Substitutions in a minibinder against a Microvirus nonstructural protein

The target is a nonstructural protein from Microvirus.

Target sequence: MKCGVFSIYDSAAGVFTAPTIDVTDVSAKRSFSQAVNNAGSVMGFKPSDFSLYRVGFFDVENGSIEPCVPPVQIVSADRCMKVVIDDEV

Starting minibinder sequence: SDEDEANAGKPLTPAEAAKYEEFYKTYSKMFKFVLKNPKEAVPFLAYFKAVREQVKKKVRRVSNNPDLHKKFKKLLKLAKKVVAKLEAQ

Predicted starting complex, target first:
């Protein structure tokens, strides 16, 4: 079974985070969205600079790694931010 | 980034200087927050090590602008403190 290999790219610093694996892009996107909205998230300072990418595939049965060239953008952190709505009306 | 290293020693345009100023402001706030709240940032240790290395490149890139150079040397000190703080967790 091949899992996706995911990393967060900081476009301002030009840095990918340490990668993780997940079964699907949808599952990785959900986990990323939760991390973005966690209290004290470092991505909260400028969410538009951070995006989730699939950088490859990892085979959990034989340990093989296949790169995605180029990495596939899944979602930007600013698209995952919770909307705080003021009920002023 | 590789652009910072490739352009080291070149004068900064006003647009470039503004980008480095914004980076300094954003990452100073982020680093100071992490120093006050280190536990939640531990999973990002590898990222902060990589950002520290990118800040070193940016110090060299802005070396011909005395104001930015002083700011980025301070930013590098903060980045080193963040890494040390997270390693001590």
């Amino acid at each position: 079974m091949k899992c996706g290999v995911f990393s967060i790219y900081d476009s301002a610093a030009g840095v990918f985070t340490a990668p993780t694996i997940d079964v699907t892009d949808v599952s990785a996107k959900r986990s990323f969205s939760q991390a973005v909205n966690n209290a004290g998230s470092v991505m909260g300072f400028k969410p538009s600079d951070f995006s989730l990418y699939r950088v490859g595939f990892f085979d959990v049965e034989n340990g093989s790694i296949e790169p995605c060239v180029p990495p596939v953008q899944i979602v930007s952190a600013d698209r995952c931010m919770k909307v705080v709505i003021d009920d002023e009306v | 980034s590789d652009e910072d290293e490739a352009n080291a020693g070149k004068p900064l345009t006003p647009a470039e200087a503004a980008k480095y100023e914004e980076f300094y402001k954003t990452y100073s706030k982020m680093f100071k927050f992490v120093l006050k709240n280190p536990k939640e940032a531990v999973p990002f240790l590898a990222y902060f090590k990589a950002v520290r290395e990118q800040v070193k490149k940016k110090v060299r890139r802005v070396s011909n602008n005395p104001d930015l150079h002083k700011k980025f040397k301070k930013l590098l000190k903060l980045a080193k403190k963040v890494v040390a703080k997270l390693e001590a967790q």

Every structure and every verdict on binding here comes from computation, not from experiment.

Step 1. The binder substitution p.Phe33Glu is strongly disfavored by the calculation relative to the starting design, which serves as the first reference. Phe33, in the binder's helix 2, rests against target Gly40 and Phe45, whereas glutamate keeps only Phe45. The likely cost is the exchange of a broad nonpolar ring for a charged group that prefers water to an aromatic neighbor. The starting design remains the reference.

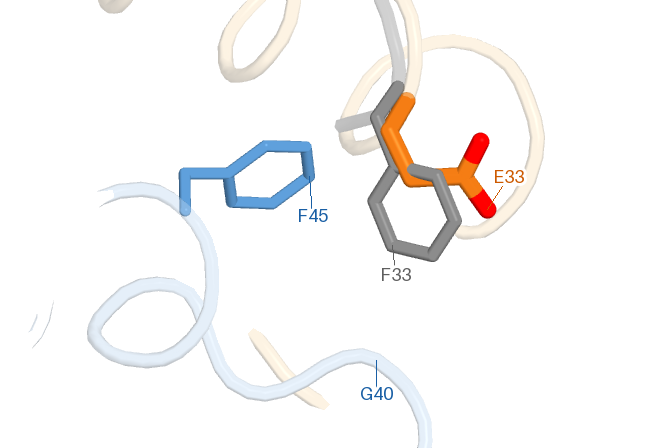
The site of p.Phe33Glu, with the old side chain in gray, the new one in orange, and target Gly40 and Phe45 in blue. Each close-up shows one of several predicted models, with close polar atoms joined by dashes; the text goes by what most predictions agree on, which may be fewer bonds.

Step 2. With p.Tyr27His, predicted binding is reduced. Tyr27, also in helix 2, forms a hydrogen bond to target Asp10 and lies against target Ala12. The shorter histidine only grazes them, which suggests that a polar group here needs enough reach to engage the aspartate. Binder Phe44 picks up a contact with target Thr17, but the balance is unfavorable and the substitution is dropped.

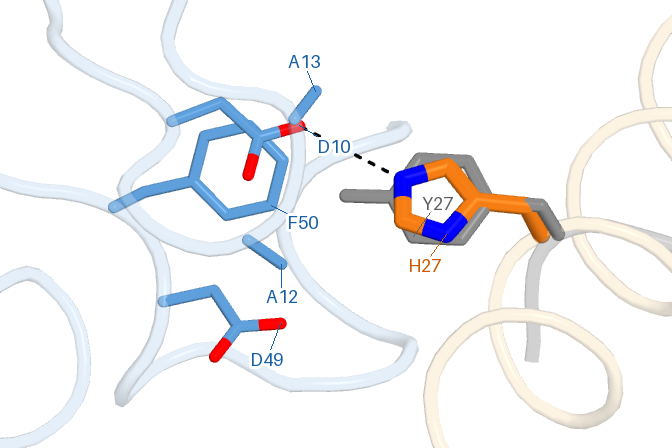
A close view of p.Tyr27His with target Asp10, Ala12, Ala13, Asp49 and Phe50.

Step 3. The design carrying p.Ala46Val is predicted to bind more tightly. Ala46, in the binder's helix 4, has no lasting contact with the target, but valine reaches Ala18 in a target loop. Its extra methyl groups probably extend the buried nonpolar surface, and they do so without displacing an existing contact. This design becomes the reference, and Val46 is carried forward.

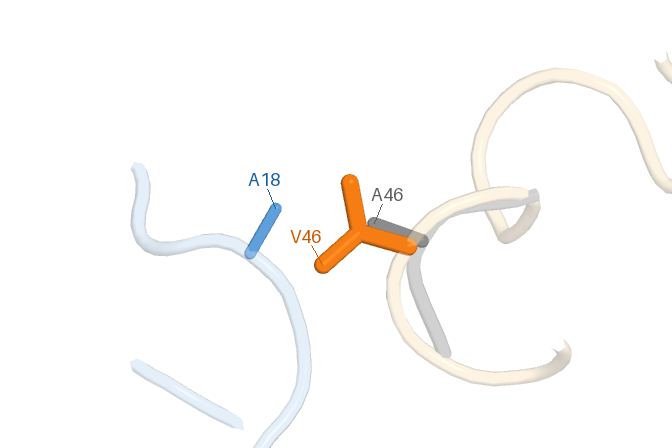
The substitution p.Ala46Val beside target Ala18.

Step 4. Predicted binding is much weaker with p.Phe23Ser. In the reference, Phe23 of helix 2 covers the target loop residues Ala12 and Ala13, while serine merely brushes Ala12. Alanines project very little, so the binder probably has to supply the bulk that closes this space. Binder Tyr27 gains a hydrogen bond to the backbone of target Ala13, which does not make up the difference. Phe23 stays.

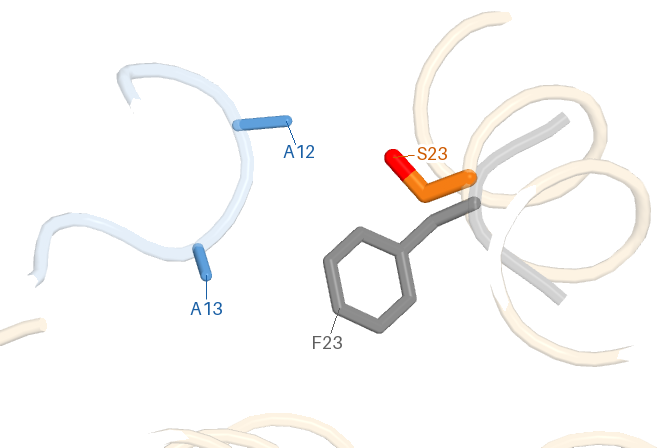
Target Ala12 and Ala13 at the site of p.Phe23Ser.

Step 5. At the same position, p.Phe23Leu is heavily disfavored by the calculation. Leucine is nonpolar like phenylalanine, yet it loses target Ala13 and makes only glancing contact with Ala12, much as serine does. Hydrophobicity alone therefore seems insufficient, and the length and flat face of the ring may be what fits this loop. The reference is retained.

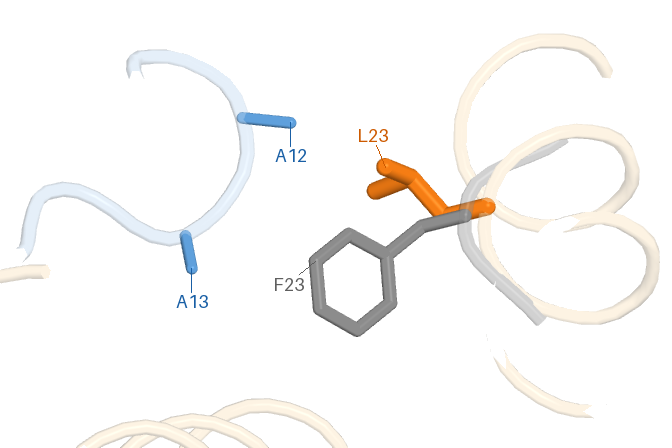
A close view of p.Phe23Leu with target Ala12 and Ala13.

Step 6. After p.Glu22Gln, predicted binding is essentially unchanged. Glu22 in helix 2 forms a salt bridge with target Lys46, and the neutral glutamine has no persistent partner on the target. The bridge apparently adds little, as can happen when the attraction between charges is offset by the cost of drawing them out of water. The reference keeps Glu22.

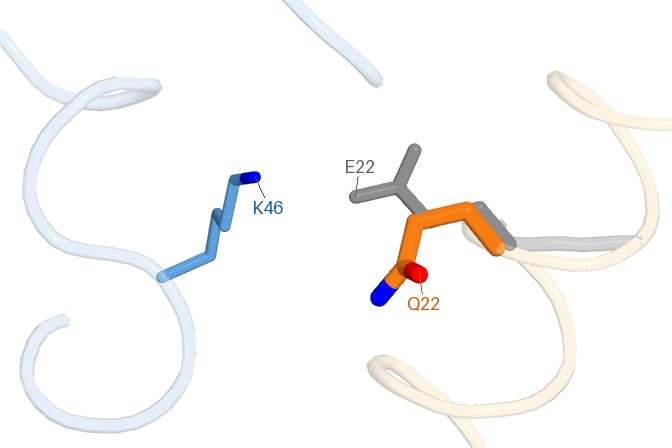
The substitution p.Glu22Gln shown with target Lys46.

Step 7. The p.Tyr47Leu variant is predicted to bind far more weakly. Tyr47 of helix 4 hydrogen-bonds to target Asp10 and nestles among that residue, Val15, Thr17 and Phe50. Leucine, with neither ring nor hydroxyl, retains only Thr17. The losses spread to helix 2, where binder Thr26 parts from target Phe45 and binder Tyr27 from target Ala12. The tyrosine thus looks like an anchor that helps seat both helices, and it is kept.

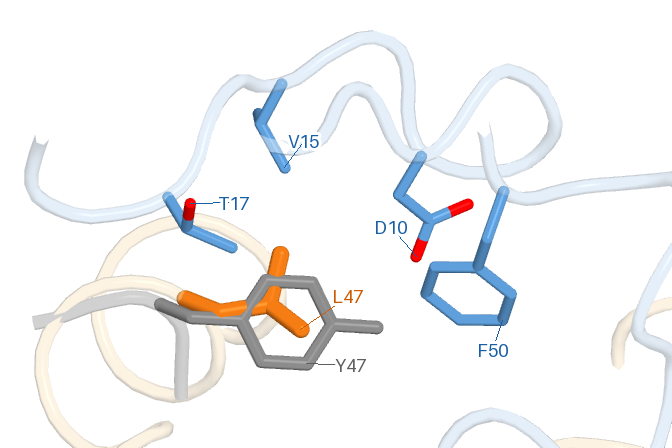
Target Asp10, Val15, Thr17 and Phe50 around p.Tyr47Leu.

Step 8. The substitution p.Ser63Ala is neither favored nor disfavored by the calculation. Position 63 lies in a binder loop, and neither serine nor alanine holds a contact with the target. Removing a hydroxyl away from the interface presumably leaves the interacting surfaces as they are. The change is not adopted.

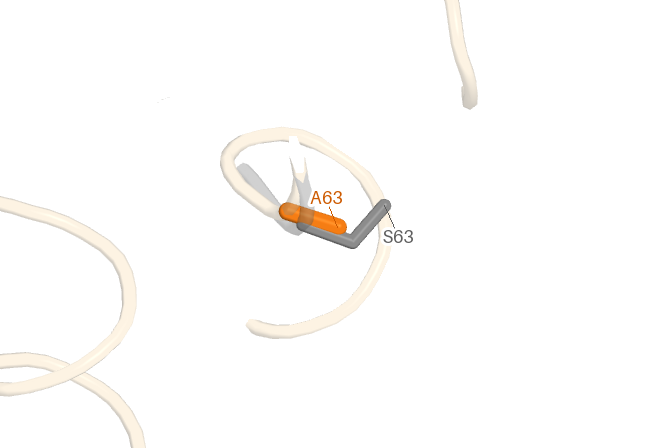
The site of p.Ser63Ala, with no target residue near enough to be drawn.

Step 9. With p.Phe23Ala, predicted binding is greatly reduced. The methyl side chain maintains neither of the ring's contacts with target Ala12 and Ala13. As in the serine variant, binder Tyr27 finds a hydrogen bond to the backbone of target Ala13 without rescuing the design. Since a small nonpolar residue also fares poorly, the missing ring is a better explanation for step 4 than serine's polarity. The reference stands.

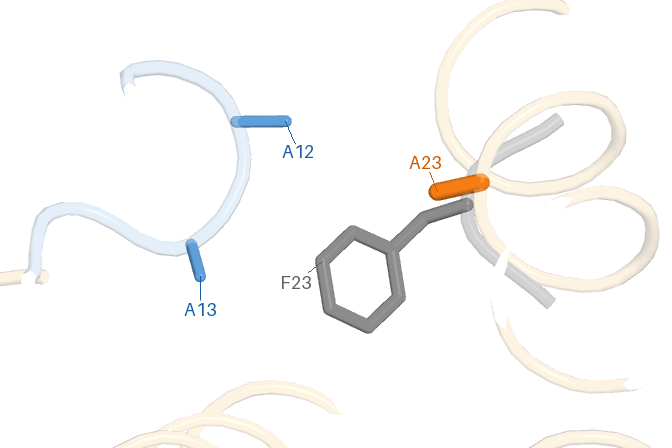
The substitution p.Phe23Ala shown with target Ala12 and Ala13.

Step 10. Predicted binding is about the same with p.Val51Ala. Val51 in helix 4 only skims target Ala13 and Val15, and alanine still skims Val15, so there is little to lose. Elsewhere, binder Thr26 meets target Lys46, while binder Tyr27 settles against target Asp10 and hydrogen-bonds to target Asp49. These additions bring no clear benefit, a reminder that extra contacts in a model need not mean stronger predicted binding. Val51 remains.

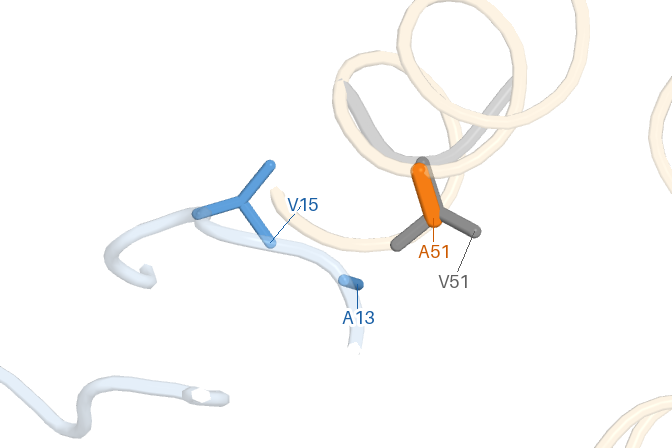
A close view of p.Val51Ala with target Ala13 and Val15.

Step 11. Introducing p.Met30Phe makes predicted binding weaker. Met30 in helix 2 sits against Val42 and Phe45 in a helical part of the target, and phenylalanine touches the same residues. However, binder Glu22 loses its salt bridge to target Lys46, and binder Thr26 loses target Phe45. The rigid ring may nudge the neighboring part of helix 2 out of place where flexible methionine can adapt. The substitution is set aside.

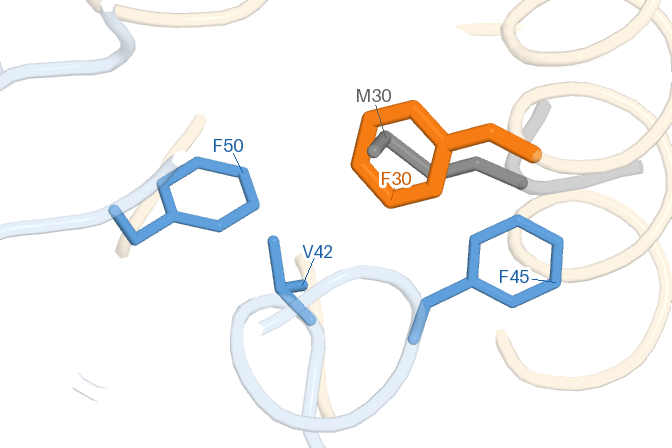
Target Val42, Phe45 and Phe50 at the site of p.Met30Phe.

Step 12. With p.Tyr27Lys, predicted binding is improved. Tyrosine's hydrogen bond to target Asp10 and its contact with target Ala12 give way to a salt bridge between lysine and Asp10. Binder Met30 also gains a contact with target Phe50. Lysine offers both length and a positive charge, which may explain why it suits the aspartate better than the short, mostly neutral histidine of step 2. The design with Lys27 and Val46 becomes the reference.

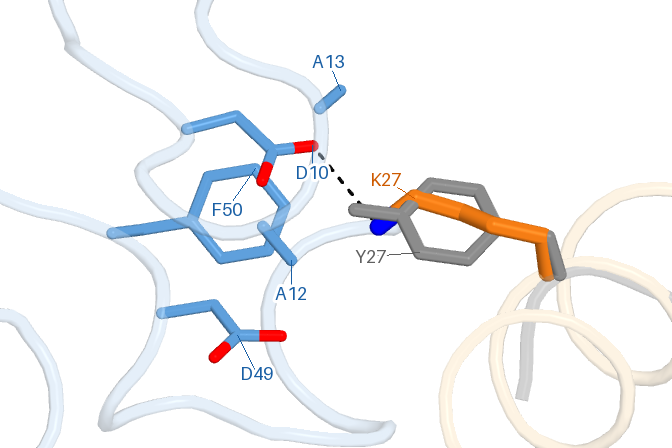
The substitution p.Tyr27Lys among target Asp10, Ala12, Ala13, Asp49 and Phe50.

Step 13. The calculation strongly disfavors p.Gln54Leu. Gln54 in helix 4 leans on target Val15, and leucine keeps that contact while adding target Ala13. Farther away, binder Glu40 meets target Gly40, and binder Thr26 separates from target Phe45. These contacts do not readily explain so large a penalty, since leucine would seem a good match for its nonpolar neighbors. The reference keeps Gln54.

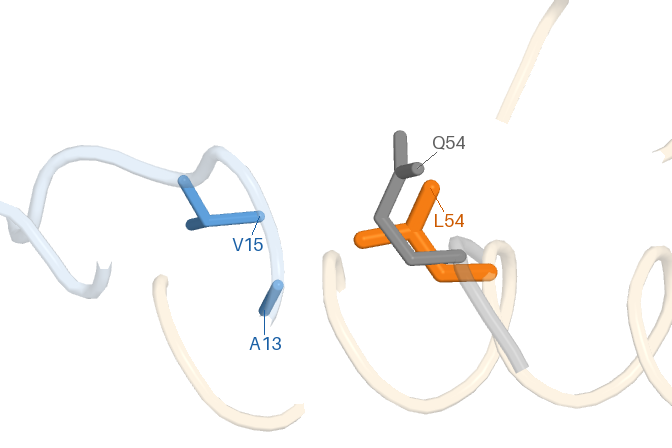
A close view of p.Gln54Leu with target Ala13 and Val15.

Step 14. The p.Phe23Tyr variant is predicted to bind more weakly. Tyrosine covers target Ala12 and Ala13 as phenylalanine does, so the contacts leave the decline unexplained. One possibility is that the added hydroxyl is partly buried without a partner. The penalty is milder than those seen earlier for serine, leucine and alanine, consistent with a need for a ring here. Phe23 is retained.

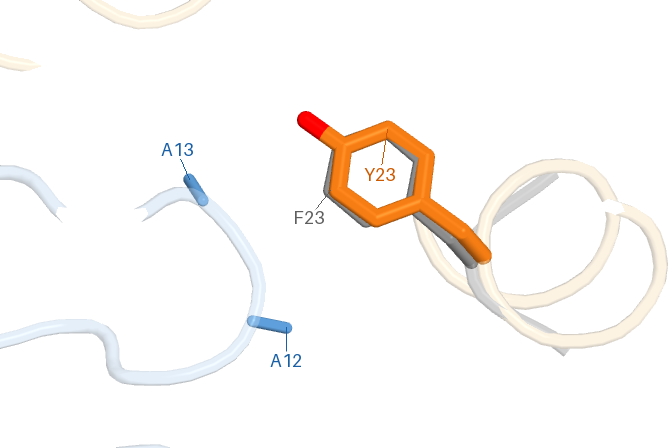
Target Ala12 and Ala13 beside p.Phe23Tyr.

Step 15. Predicted binding is sharply reduced by p.Met30His. In the current reference, Met30 touches target Val42, Phe45 and Phe50, whereas histidine misses Phe50. It also brings polar nitrogens into a hydrophobic patch, where they probably shed water with little in return. The reference does not change.

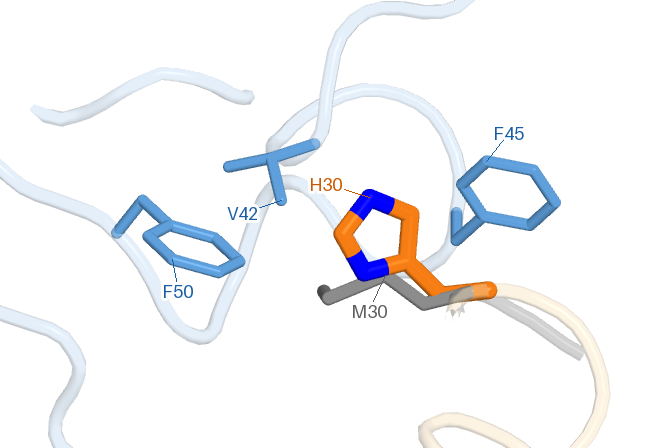
The substitution p.Met30His shown with target Val42, Phe45 and Phe50.

Step 16. The substitution p.Glu22Asp leaves predicted binding effectively unchanged. Aspartate is a methylene shorter than glutamate but still forms the salt bridge with target Lys46. Taken with step 6, this points to a tolerant position, where neither shortening the acid nor removing its charge matters much. Glu22 stays in the reference.

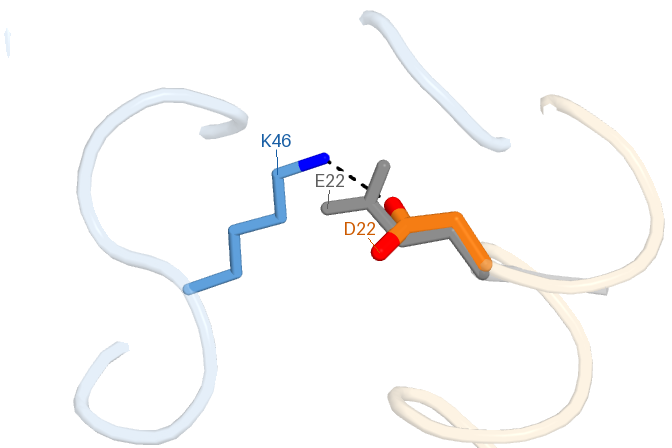
A close view of p.Glu22Asp with target Lys46.

Step 17. The design with p.Phe33Met is predicted to bind about as tightly as the reference. Methionine preserves the contacts with target Gly40 and Phe45 and adds Val42, while binder Thr26 loses touch with target Phe45. Set beside the glutamate of step 1, this suggests that position 33 needs a sizable nonpolar side chain, though not necessarily an aromatic one. The substitution is not carried forward.

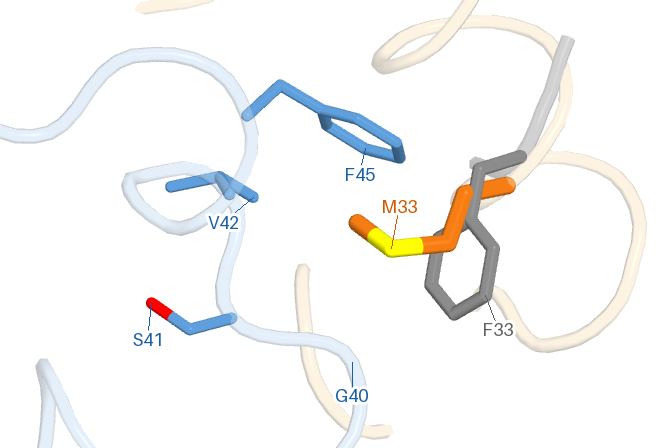
Target Gly40, Ser41, Val42 and Phe45 around p.Phe33Met.

Step 18. With p.Met30Trp, predicted binding is much weaker. Tryptophan keeps methionine's contacts with target Val42, Phe45 and Phe50 and adds a hydrogen bond to the Val42 backbone. Around it, however, binder Thr26 loses target Phe45, and Phe44, in a binder loop, loses target Thr17 and Val42. The bulky indole probably props the surfaces apart. All three rings tried here are disfavored, which suggests that the site suits a slender, flexible chain. Met30 is kept.

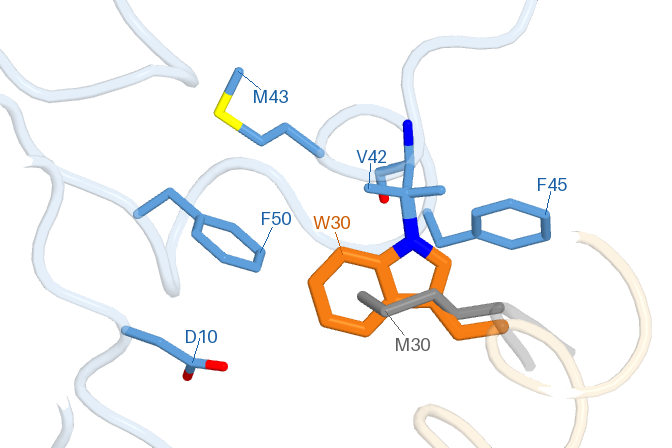
The substitution p.Met30Trp among target Asp10, Val42, Met43, Phe45 and Phe50.

The best design overall is the reference established in step 12, p.Tyr27Lys + p.Ala46Val. It is predicted to bind more tightly than the starting design, and its interface is modelled with confidence.

Final minibinder sequence: SDEDEANAGKPLTPAEAAKYEEFYKTKSKMFKFVLKNPKEAVPFLVYFKAVREQVKKKVRRVSNNPDLHKKFKKLLKLAKKVVAKLEAQ

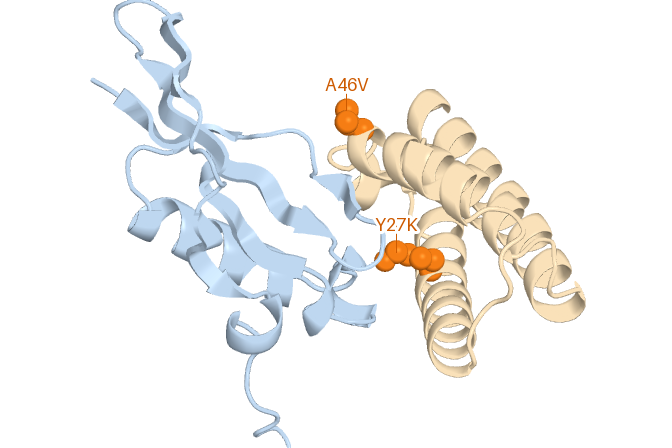
The whole final complex, with the target in pale blue, the binder in pale orange, and the side chains that differ from the start, Lys27 and Val46, as orange spheres.

Against this target, the predictions favor closely fitted nonpolar contacts from binder helices 2 and 4, together with polar partners for target Asp10. That aspartate is best served by a tyrosine at binder position 47, whose ring also meets target Val15, Thr17 and Phe50, and by a long, positively charged lysine at position 27. Binder position 23 calls for phenylalanine over target Ala12 and Ala13, and position 30 for flexible methionine against target Val42, Phe45 and Phe50. Position 33 accepts either phenylalanine or methionine beside target Gly40 and Phe45, and valine at position 46 usefully extends the interface to target Ala18.

The predictions argue against removing the ring at binder position 23 or 47, adding a hydroxyl to Phe23, and placing histidine at 27, a ring at 30 or an acid at 33. They also favor keeping glutamine rather than leucine at 54, for reasons that remain unclear. Binder positions 22, 51 and 63 tolerate the substitutions tried, so the salt bridge to target Lys46 appears optional, while the partners of target Asp10 and the fit against the nearby nonpolar surface are the features to preserve.